# Reshaping a minibinder against a DUF3224 domain-containing protein

Let's begin with a tryptophan. It sits in a proline-rich stretch of our target, a DUF3224 domain-containing protein from Actinomycetes, and offers its backbone to an 84-residue minibinder. Every structure and binding effect I describe is a computational prediction, with no measurement behind it.

Here is the target: MGKTATGTMKWEPWQPQPYAVQDGGPVLSRGTVVNHYTGDLVATGALECLVLTEADGTSPFQGLERVTGSLDGRQGSFVFRLDGVVRPGTAEATLTVVPDSGTGDLKGLRGEARYTSGNVGPDGHAEFTFEYELD

And here is the starting binder: DDDPVYIYQMNNIKPQTPEELKAAREKYGKRLEDLLERVRKEVIRKGAKEGDVFMVYYKPLGIVIFVRFENGNVELLQVYELPQ

Structure prediction before any mutation:
């Protein structure tokens, strides 16, 4: 029986580490982003990601995020796998719970989430929707 | 200076510490200051808005920097040397 959790996510300012670039080409970076979830998920996420930044600012990214906190009142941790894109002013991502990553009251957690943001500046946030099941 | 400066739009960048930024300014000296002035003029010409953040690659110094545009100036946020 599936459940839907909704809320918001805000991320802390981050320090990408560029590690490869060709003249006039995209820049590869890696980094850590700290995410703060509120709403039905009240948690902190630590995202390790790789980002490709194109000349116009379009930046596809991928990563793994360890999320620790409370989901609909159930305490534990789990891992999201993220695939997304940041653009000047916007962001969107698809998130999948890595199977068997749940701990505590979140053992057996499975699901998929999405977030979208129309404001990626310092005061911005993303709208977050998470469809999940517990064993 | 005819060497190209590559500028990419970015967001939500955390500044390095003042000590790290000072060290970078001392290490690169006038060359970094000249780069910052070139970046300032270029982002103004391209219509930069208050608070915009840019990533900048400058091959002659082998660095990538991040700057924020405010009040007609660019504030240095980060400096990274590219690995080989």
């Amino acid at each position: 029986m599936g459940k839907t959790a909704t809320g918001t996510m805000k991320w802390e300012p981050w320090q990408p580490q560029p590690y490869a670039v060709q003249d006039g080409g995209p820049v590869l970076s890696r980094g850590t982003v700290v995410n703060h979830y509120t709403g039905d998920l009240v948690a902190t996420g630590a995202l390790e990601c790789l980002v490709l930044t194109e000349a116009d600012g379009t930046s596809p990214f991928q990563g793994l995020e360890r999320v620790t906190g409370s989901l609909d009142g159930r305490q534990g941790s789990f891992v999201f796998r993220l695939d997304g894109v940041v653009r000047p002013g916007t962001a969107e991502a698809t998130l999948t719970v890595v199977p068997d990553s749940g701990t505590g009251d979140l053992k057996g957690l499975r699901g998929e989430a999405r977030y979208t943001s129309g404001n990626v500046g310092p005061d911005g946030h993303a709208e977050f929707t998470f469809e999940y099941e517990l064993d | 200076d005819d060497d190209p400066v590559y500028i990419y739009q970015m967001n939500n960048i955390k500044p390095q510490t003042p000590e790290e930024l000072k060290a970078a300014r001392e290490k690169y000296g006038k060359r970094l200051e000249d780069l910052l002035e070139r970046v300032r003029k270029e982002v103004i010409r391209k219509g930069a808005k208050e608070g915009d953040v840019f990533m900048v690659y400058y091959k002659p110094l082998g660095i990538v920097i991040f700057v924020r545009f405010e009040n007609g100036n660019v504030e240095l946020l980060q400096v990274y040397e590219l690995p080989q």

That tryptophan is the target's Trp14, and binder Asn12 and Lys14 pair with it, backbone to backbone. Nearby, binder Phe66 and Tyr80 cover target Pro16 and Pro18. Binder Tyr8 hydrogen-bonds to the backbone of target Gly25 and lies against Val27, Thr53, Glu54 and Ala55, a surface I'll call the Gly25 patch.

All mutations are in the binder, and each variant is built on and compared with the baseline, our best design so far.

## p.Asn11Leu and p.Pro83Ile

Our first prediction: p.Asn11Leu with p.Pro83Ile in the binder greatly weakens binding to the target. The loop leucine keeps target Val120 and adds Val86, but the isoleucine gives up proline's contact with target Tyr19. Binder Asn12 and Pro15 also lose their backbone hydrogen bonds to target Trp14 and Gln15. The added packing probably cannot repay those losses, and we keep neither mutation.

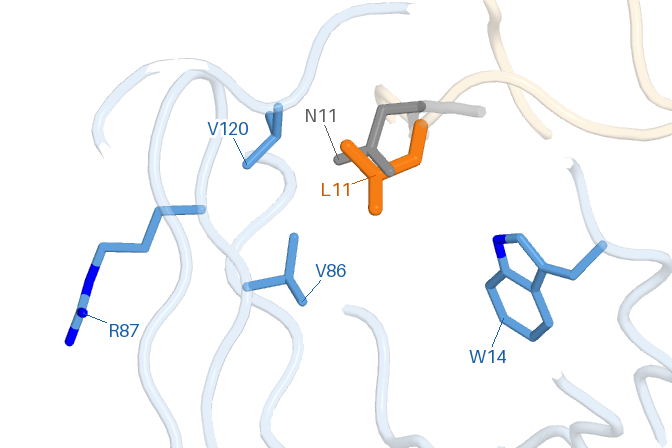
Here is p.Asn11Leu, old side chain gray and new orange, with target Trp14, Val86, Arg87 and Val120 in blue. The close-ups each come from a single predicted structure, whose polar contacts are dashed; a bond that most other predictions lack is treated as absent in the text.

## p.Val43Leu

On this prediction, p.Val43Leu would make binding little different. The position is in the second helix, where neither side chain has a lasting contact with the target. The baseline stands.

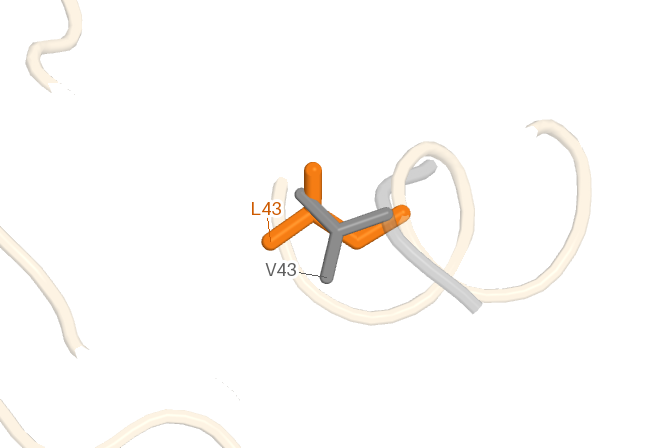
This is p.Val43Leu, with no target residue near enough to draw.

## p.Tyr8Val and p.Asn12Tyr

The model says p.Tyr8Val with p.Asn12Tyr weakens the interface. Valine, short and without a hydroxyl, leaves the Gly25 patch for target Pro88. The new tyrosine keeps the backbone pairing with target Trp14 but trades Trp11 for Gly121 and Pro122. I suspect the vacated patch, though either loop mutation could contribute. We drop both.

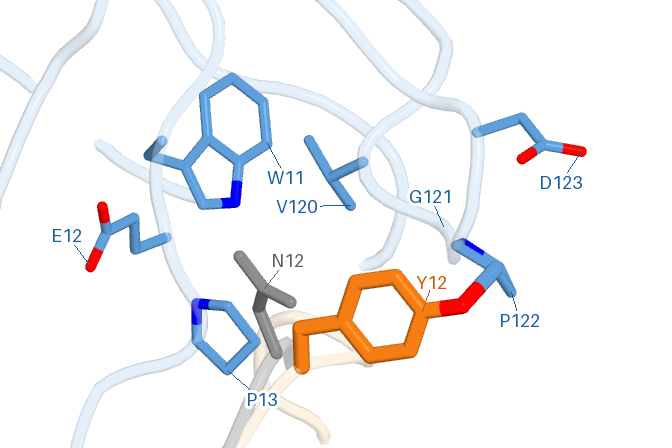
We see p.Asn12Tyr beside target Trp11, Pro13, Gly121 and Pro122.

## p.Tyr6Asp and p.Tyr80Leu

As a variant of the baseline, p.Tyr6Asp with p.Tyr80Leu is a weaker predicted binder. In the first strand, aspartate replaces packing against target Asp23 and Gly24 with a hydrogen bond to the Gly24 backbone. In the fourth, leucine holds target Pro18 but loses Gln17 and Pro16, hydrogen bond included. Aromatic rings sit well against prolines, so leucine may be a poor substitute. Neither mutation stays.

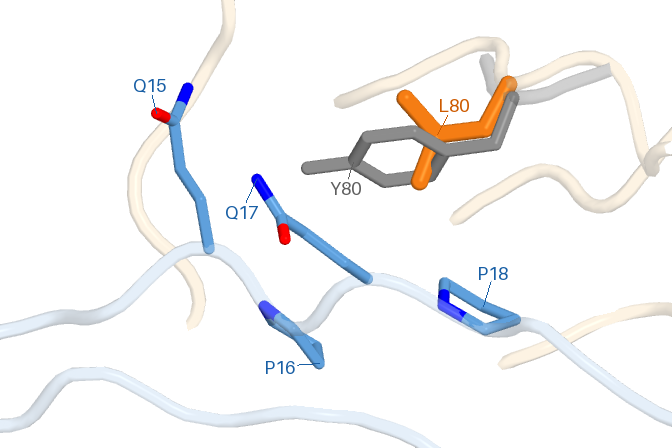
Here p.Tyr80Leu appears with target Gln15, Pro16, Gln17 and Pro18.

## p.Tyr8Leu and p.Leu82Ser

It would seem that p.Tyr8Leu with p.Leu82Ser leaves predicted affinity lower. Binder Leu8 abandons the Gly25 patch, while the small, polar serine loses target Pro18 and only grazes Val21. The binder shifts, and its Met10 finds target Val86 and Arg87, apparently too little compensation. We stay with the starting design.

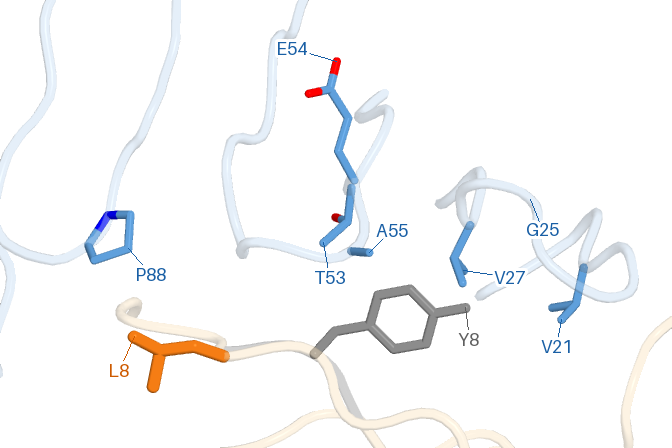
This view shows p.Tyr8Leu with target Gly25, Val27, Thr53, Ala55 and Pro88.

## p.Tyr6Thr and p.Tyr57Phe

The computed result: p.Tyr6Thr with p.Tyr57Phe weakens binding. Threonine loses the packing against target Asp23 and Gly24, whereas phenylalanine, in the second strand, still rests on target Val21. That points toward binder position 6 without isolating it, and we keep neither.

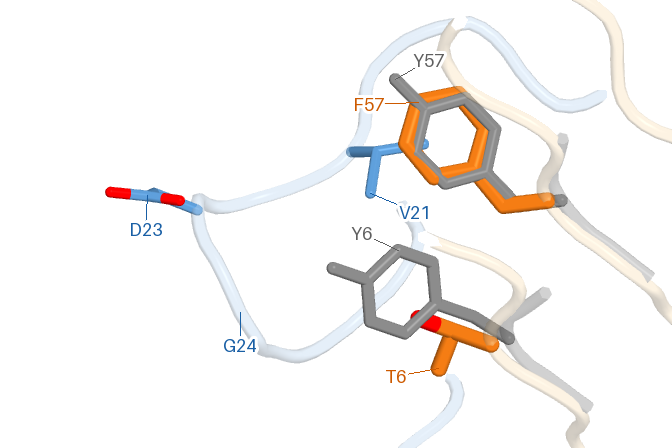
Here are p.Tyr57Phe and p.Tyr6Thr with target Val21, Asp23 and Gly24.

## p.Ile13Lys and p.Lys14Leu

On this prediction, p.Ile13Lys with p.Lys14Leu would make binding weaker. The new lysine only brushes target Pro16, and the leucine lets go of target Trp14 and Gln15 while gaining Pro122. Binder Asn12 and Pro15 lose their backbone hydrogen bonds too. The loop seems to peel away, despite a new bond from binder Gln78 to target Gln15. The baseline holds.

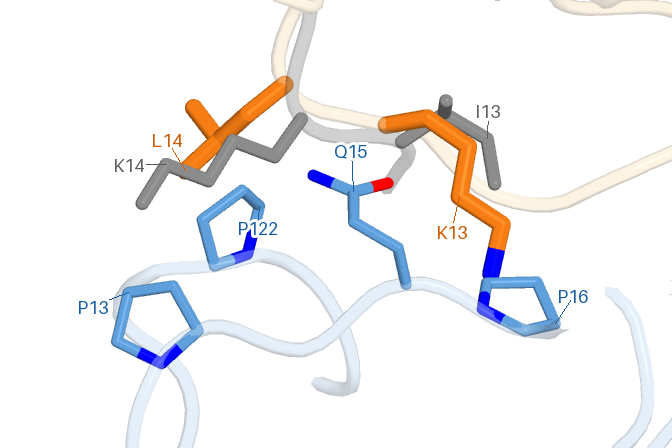
With the old binder laid onto the new pose, p.Lys14Leu and p.Ile13Lys appear beside target Pro13, Gln15, Pro16 and Pro122.

## p.Ile7His

The model says p.Ile7His strengthens the interface. Isoleucine, in the first strand, hardly reaches target Ala55; histidine covers the Gly25 patch and hydrogen-bonds to the glycine's backbone. Binder Tyr8 surrenders that bond and pairs with the backbone of target Ala55, while binder Tyr6 leaves target Asp23 and Gly24. The patch appears to suit a ring that can donate a hydrogen bond. This becomes our baseline.

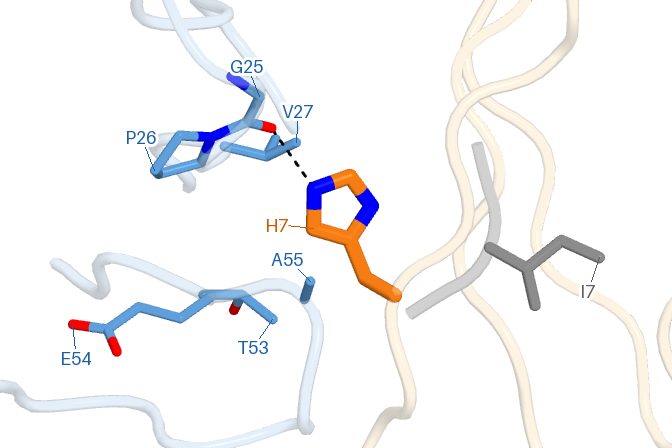
We see p.Ile7His with target Gly25, Val27, Thr53, Glu54 and Ala55.

## p.Ile13Val

As a variant of the baseline, p.Ile13Val is predicted to bind about equally well. The smaller hydrophobic side chain still meets target Pro16. Elsewhere in the loop, binder Gln9 gains a hydrogen bond to target Trp14 and binder Pro15 loses its bond to target Gln15, perhaps an even trade. We retain isoleucine.

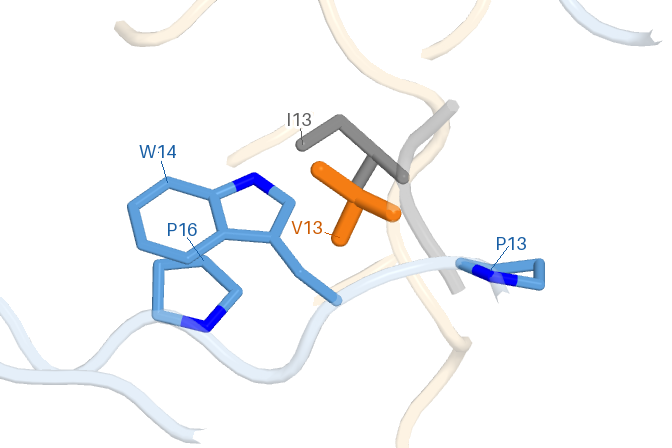
This is p.Ile13Val beside target Pro13, Trp14 and Pro16.

## p.Pro4Arg and p.Tyr8Phe

It would seem that p.Pro4Arg with p.Tyr8Phe leaves computed affinity higher. Arginine, in the first strand, skims the target around Val21 and Gln22, where proline has no stable contact. Binder residue 8, now without its hydroxyl, moves from target Ala55 and Asp56 onto Trp14 and Pro16, plausibly better company for a nonpolar ring.

Notice that the pose shifts as well: binder Tyr6 replaces His7 on the Gly25 patch. We can't divide the credit, and both mutations go forward.

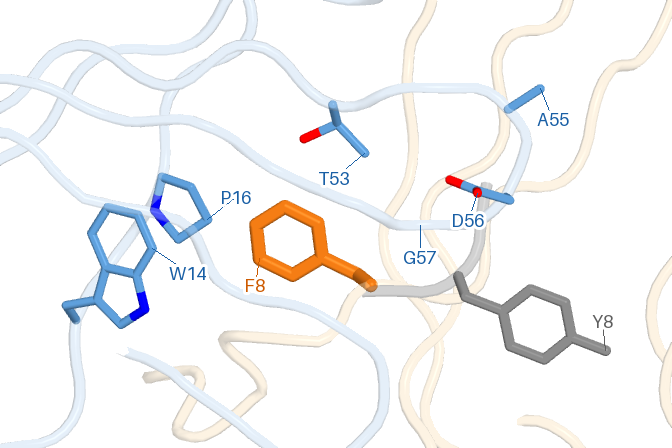
Here p.Tyr8Phe appears with target Trp14, Pro16, Ala55 and Asp56.

## p.Tyr6Gln and p.Met55Val

The prediction here: p.Tyr6Gln with p.Met55Val weakens binding. Glutamine preserves the hydrogen bond to target Gly25 but none of the ring's packing. Valine, in the second strand, holds target Val27 and loses Thr53. The hydrogen bond alone seems insufficient for this surface, and we discard the pair.

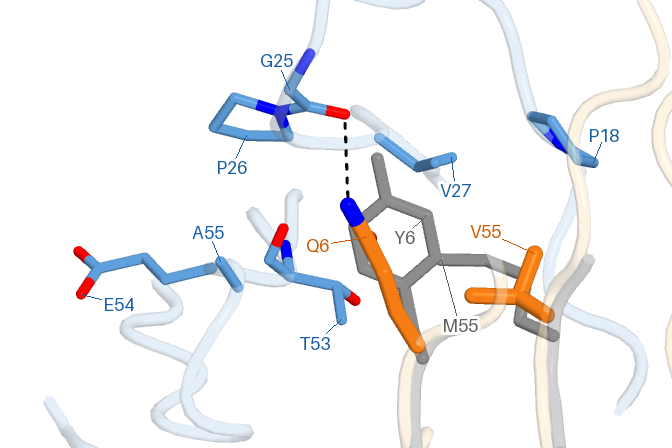
We see p.Tyr6Gln and p.Met55Val with target Gly25, Val27, Thr53 and Ala55.

## p.Asp52Glu

On this prediction, p.Asp52Glu would make no real difference to binding. This second-strand residue keeps its charge and engages the target in neither form. Aspartate stays.

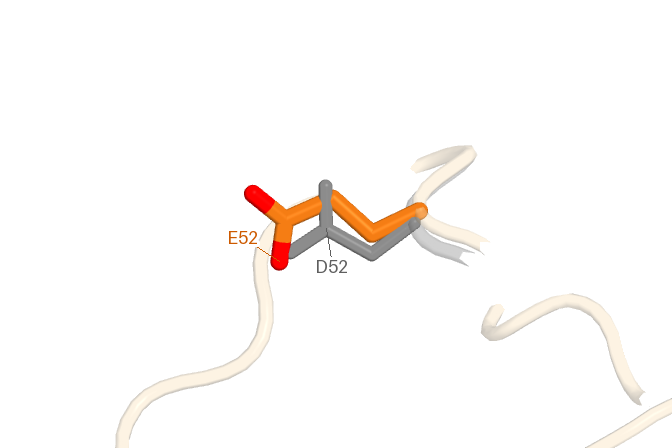
This is p.Asp52Glu, too far from the target for any of its residues to be drawn.

## p.Asn12Tyr and p.Phe66Asn

The model says p.Asn12Tyr with p.Phe66Asn severely weakens the interface. Tyrosine still pairs with the backbone of target Trp14, but loses Pro122 and the hydrogen bond that asparagine now makes to target Trp11. In the third strand, binder Asn66 scarcely reaches target Pro16, where phenylalanine covers both Pro16 and Pro18. Uncovering those nonpolar rings is probably costly, though that mutation is never tested alone. We keep neither.

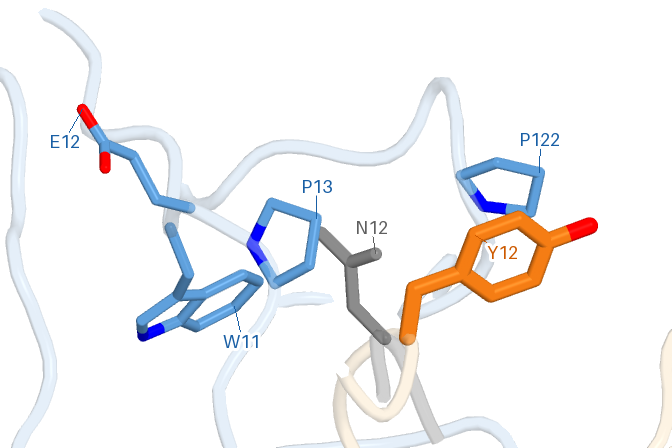
Here is p.Asn12Tyr with target Trp11, Glu12, Pro13 and Pro122.

## p.Tyr6Leu and p.Pro15Arg

As a variant of the baseline, p.Tyr6Leu with p.Pro15Arg is expected to be a far weaker binder. Leucine has no hydroxyl for target Gly25 and retains only Ala55. The backbone hydrogen bonds from binder positions 14 and 15 to target Gln15 also disappear, perhaps because proline's rigidity holds that loop in shape. The baseline is unchanged.

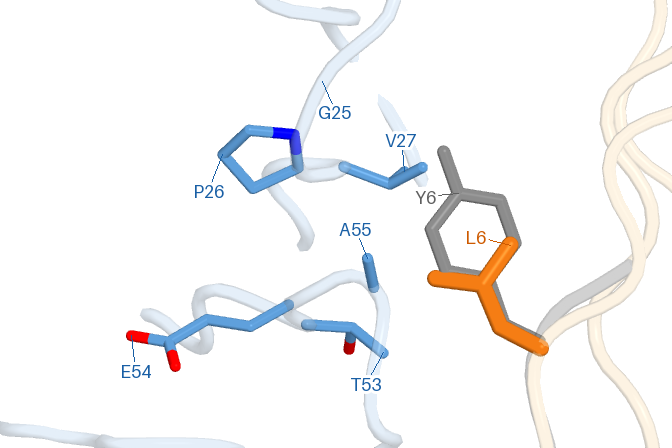
This view shows p.Tyr6Leu with target Gly25, Val27, Thr53 and Ala55.

## p.Asn12Ala and p.Gln16Phe

It would seem that p.Asn12Ala with p.Gln16Phe leaves modelled affinity lower. Alanine maintains the backbone pairing with target Trp14 but loses Trp11 and Pro13. Phenylalanine forfeits glutamine's faint contact with target Gln15, and binder Lys14 loses its bond there too. Asparagine's side chain may help seat the whole loop. We set both mutations aside.

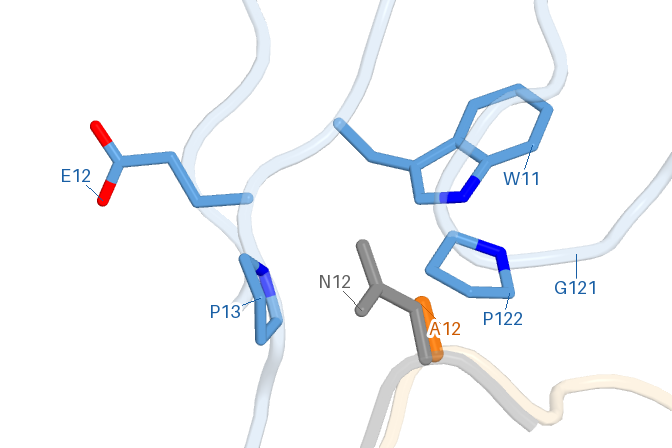
We see p.Asn12Ala beside target Trp11, Pro13 and Pro122.

## p.His7Arg

By computation, p.His7Arg in the binder leaves binding much as it is. With binder Tyr6 on the Gly25 patch, histidine merely grazes target Gly57, and arginine adds only glancing contacts nearby. A position's importance apparently depends on the pose. Histidine remains.

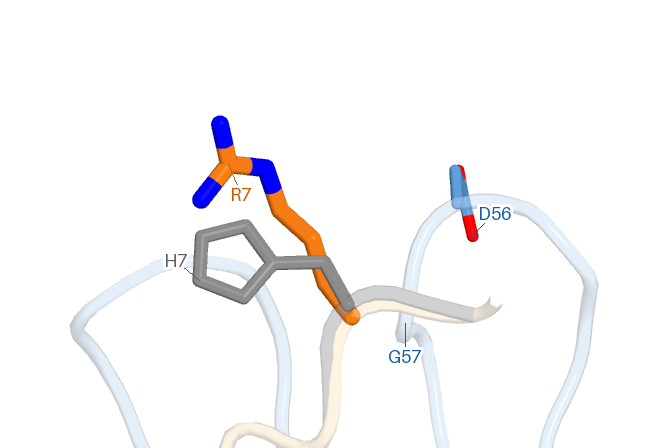
Here is p.His7Arg with target Asp56 and Gly57.

## p.Gln9Tyr and p.Asn11Ser

On this prediction, p.Gln9Tyr with p.Asn11Ser would make binding stronger. Tyrosine keeps glutamine's packing against target Gly57, Arg87 and Pro88, but loses Val86 and a hydrogen bond to the Gly89 backbone. Serine, like asparagine, lightly touches target Val120 through Pro122. The contacts don't explain the gain. Both loop mutations join the baseline.

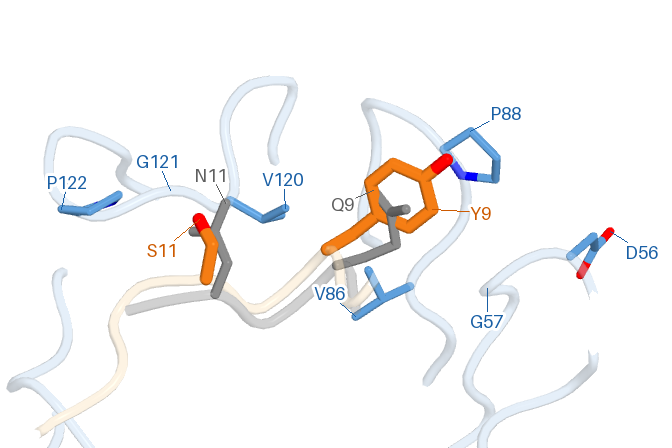
We see p.Gln9Tyr and p.Asn11Ser with target Gly57, Val86, Pro88, Val120 and Pro122.

## What this target asks of a binder

Our best design carries p.Pro4Arg, p.Ile7His, p.Tyr8Phe, p.Gln9Tyr and p.Asn11Ser. It is predicted to bind far better than the starting design, with a confidently modelled interface.

Here is its sequence: DDDRVYHFYMSNIKPQTPEELKAAREKYGKRLEDLLERVRKEVIRKGAKEGDVFMVYYKPLGIVIFVRFENGNVELLQVYELPQ

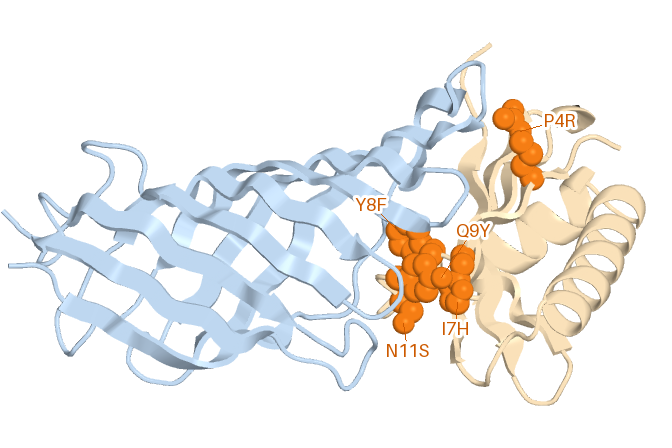
The whole final complex shows the target in pale blue, the binder in pale orange, and side chains that differ from the start as orange spheres.

So what do the predictions favor? First, a hydrogen-bonding ring on the Gly25 patch. Binder Tyr8, His7 and finally Tyr6 each fill that role, with Met55 packing alongside.

Second, they favor a binder loop whose backbone bonds to target Trp14 and Gln15. That suggests keeping binder Met10, Asn12, Lys14 and Pro15, with isoleucine or valine at position 13.

Third, they favor aromatic cover for the target's prolines: binder Phe8, Phe66 and Tyr80 around target Pro16 and Pro18, supported by binder Val64 and Leu82, and binder Tyr9 against target Pro88.

They disfavor variants that swap interface rings for aliphatic or small polar side chains, or that loosen the loop's backbone bonds, and they show little effect from conservative mutations away from the interface. Because most mutations come in pairs, trust these patterns more than any verdict on a single residue.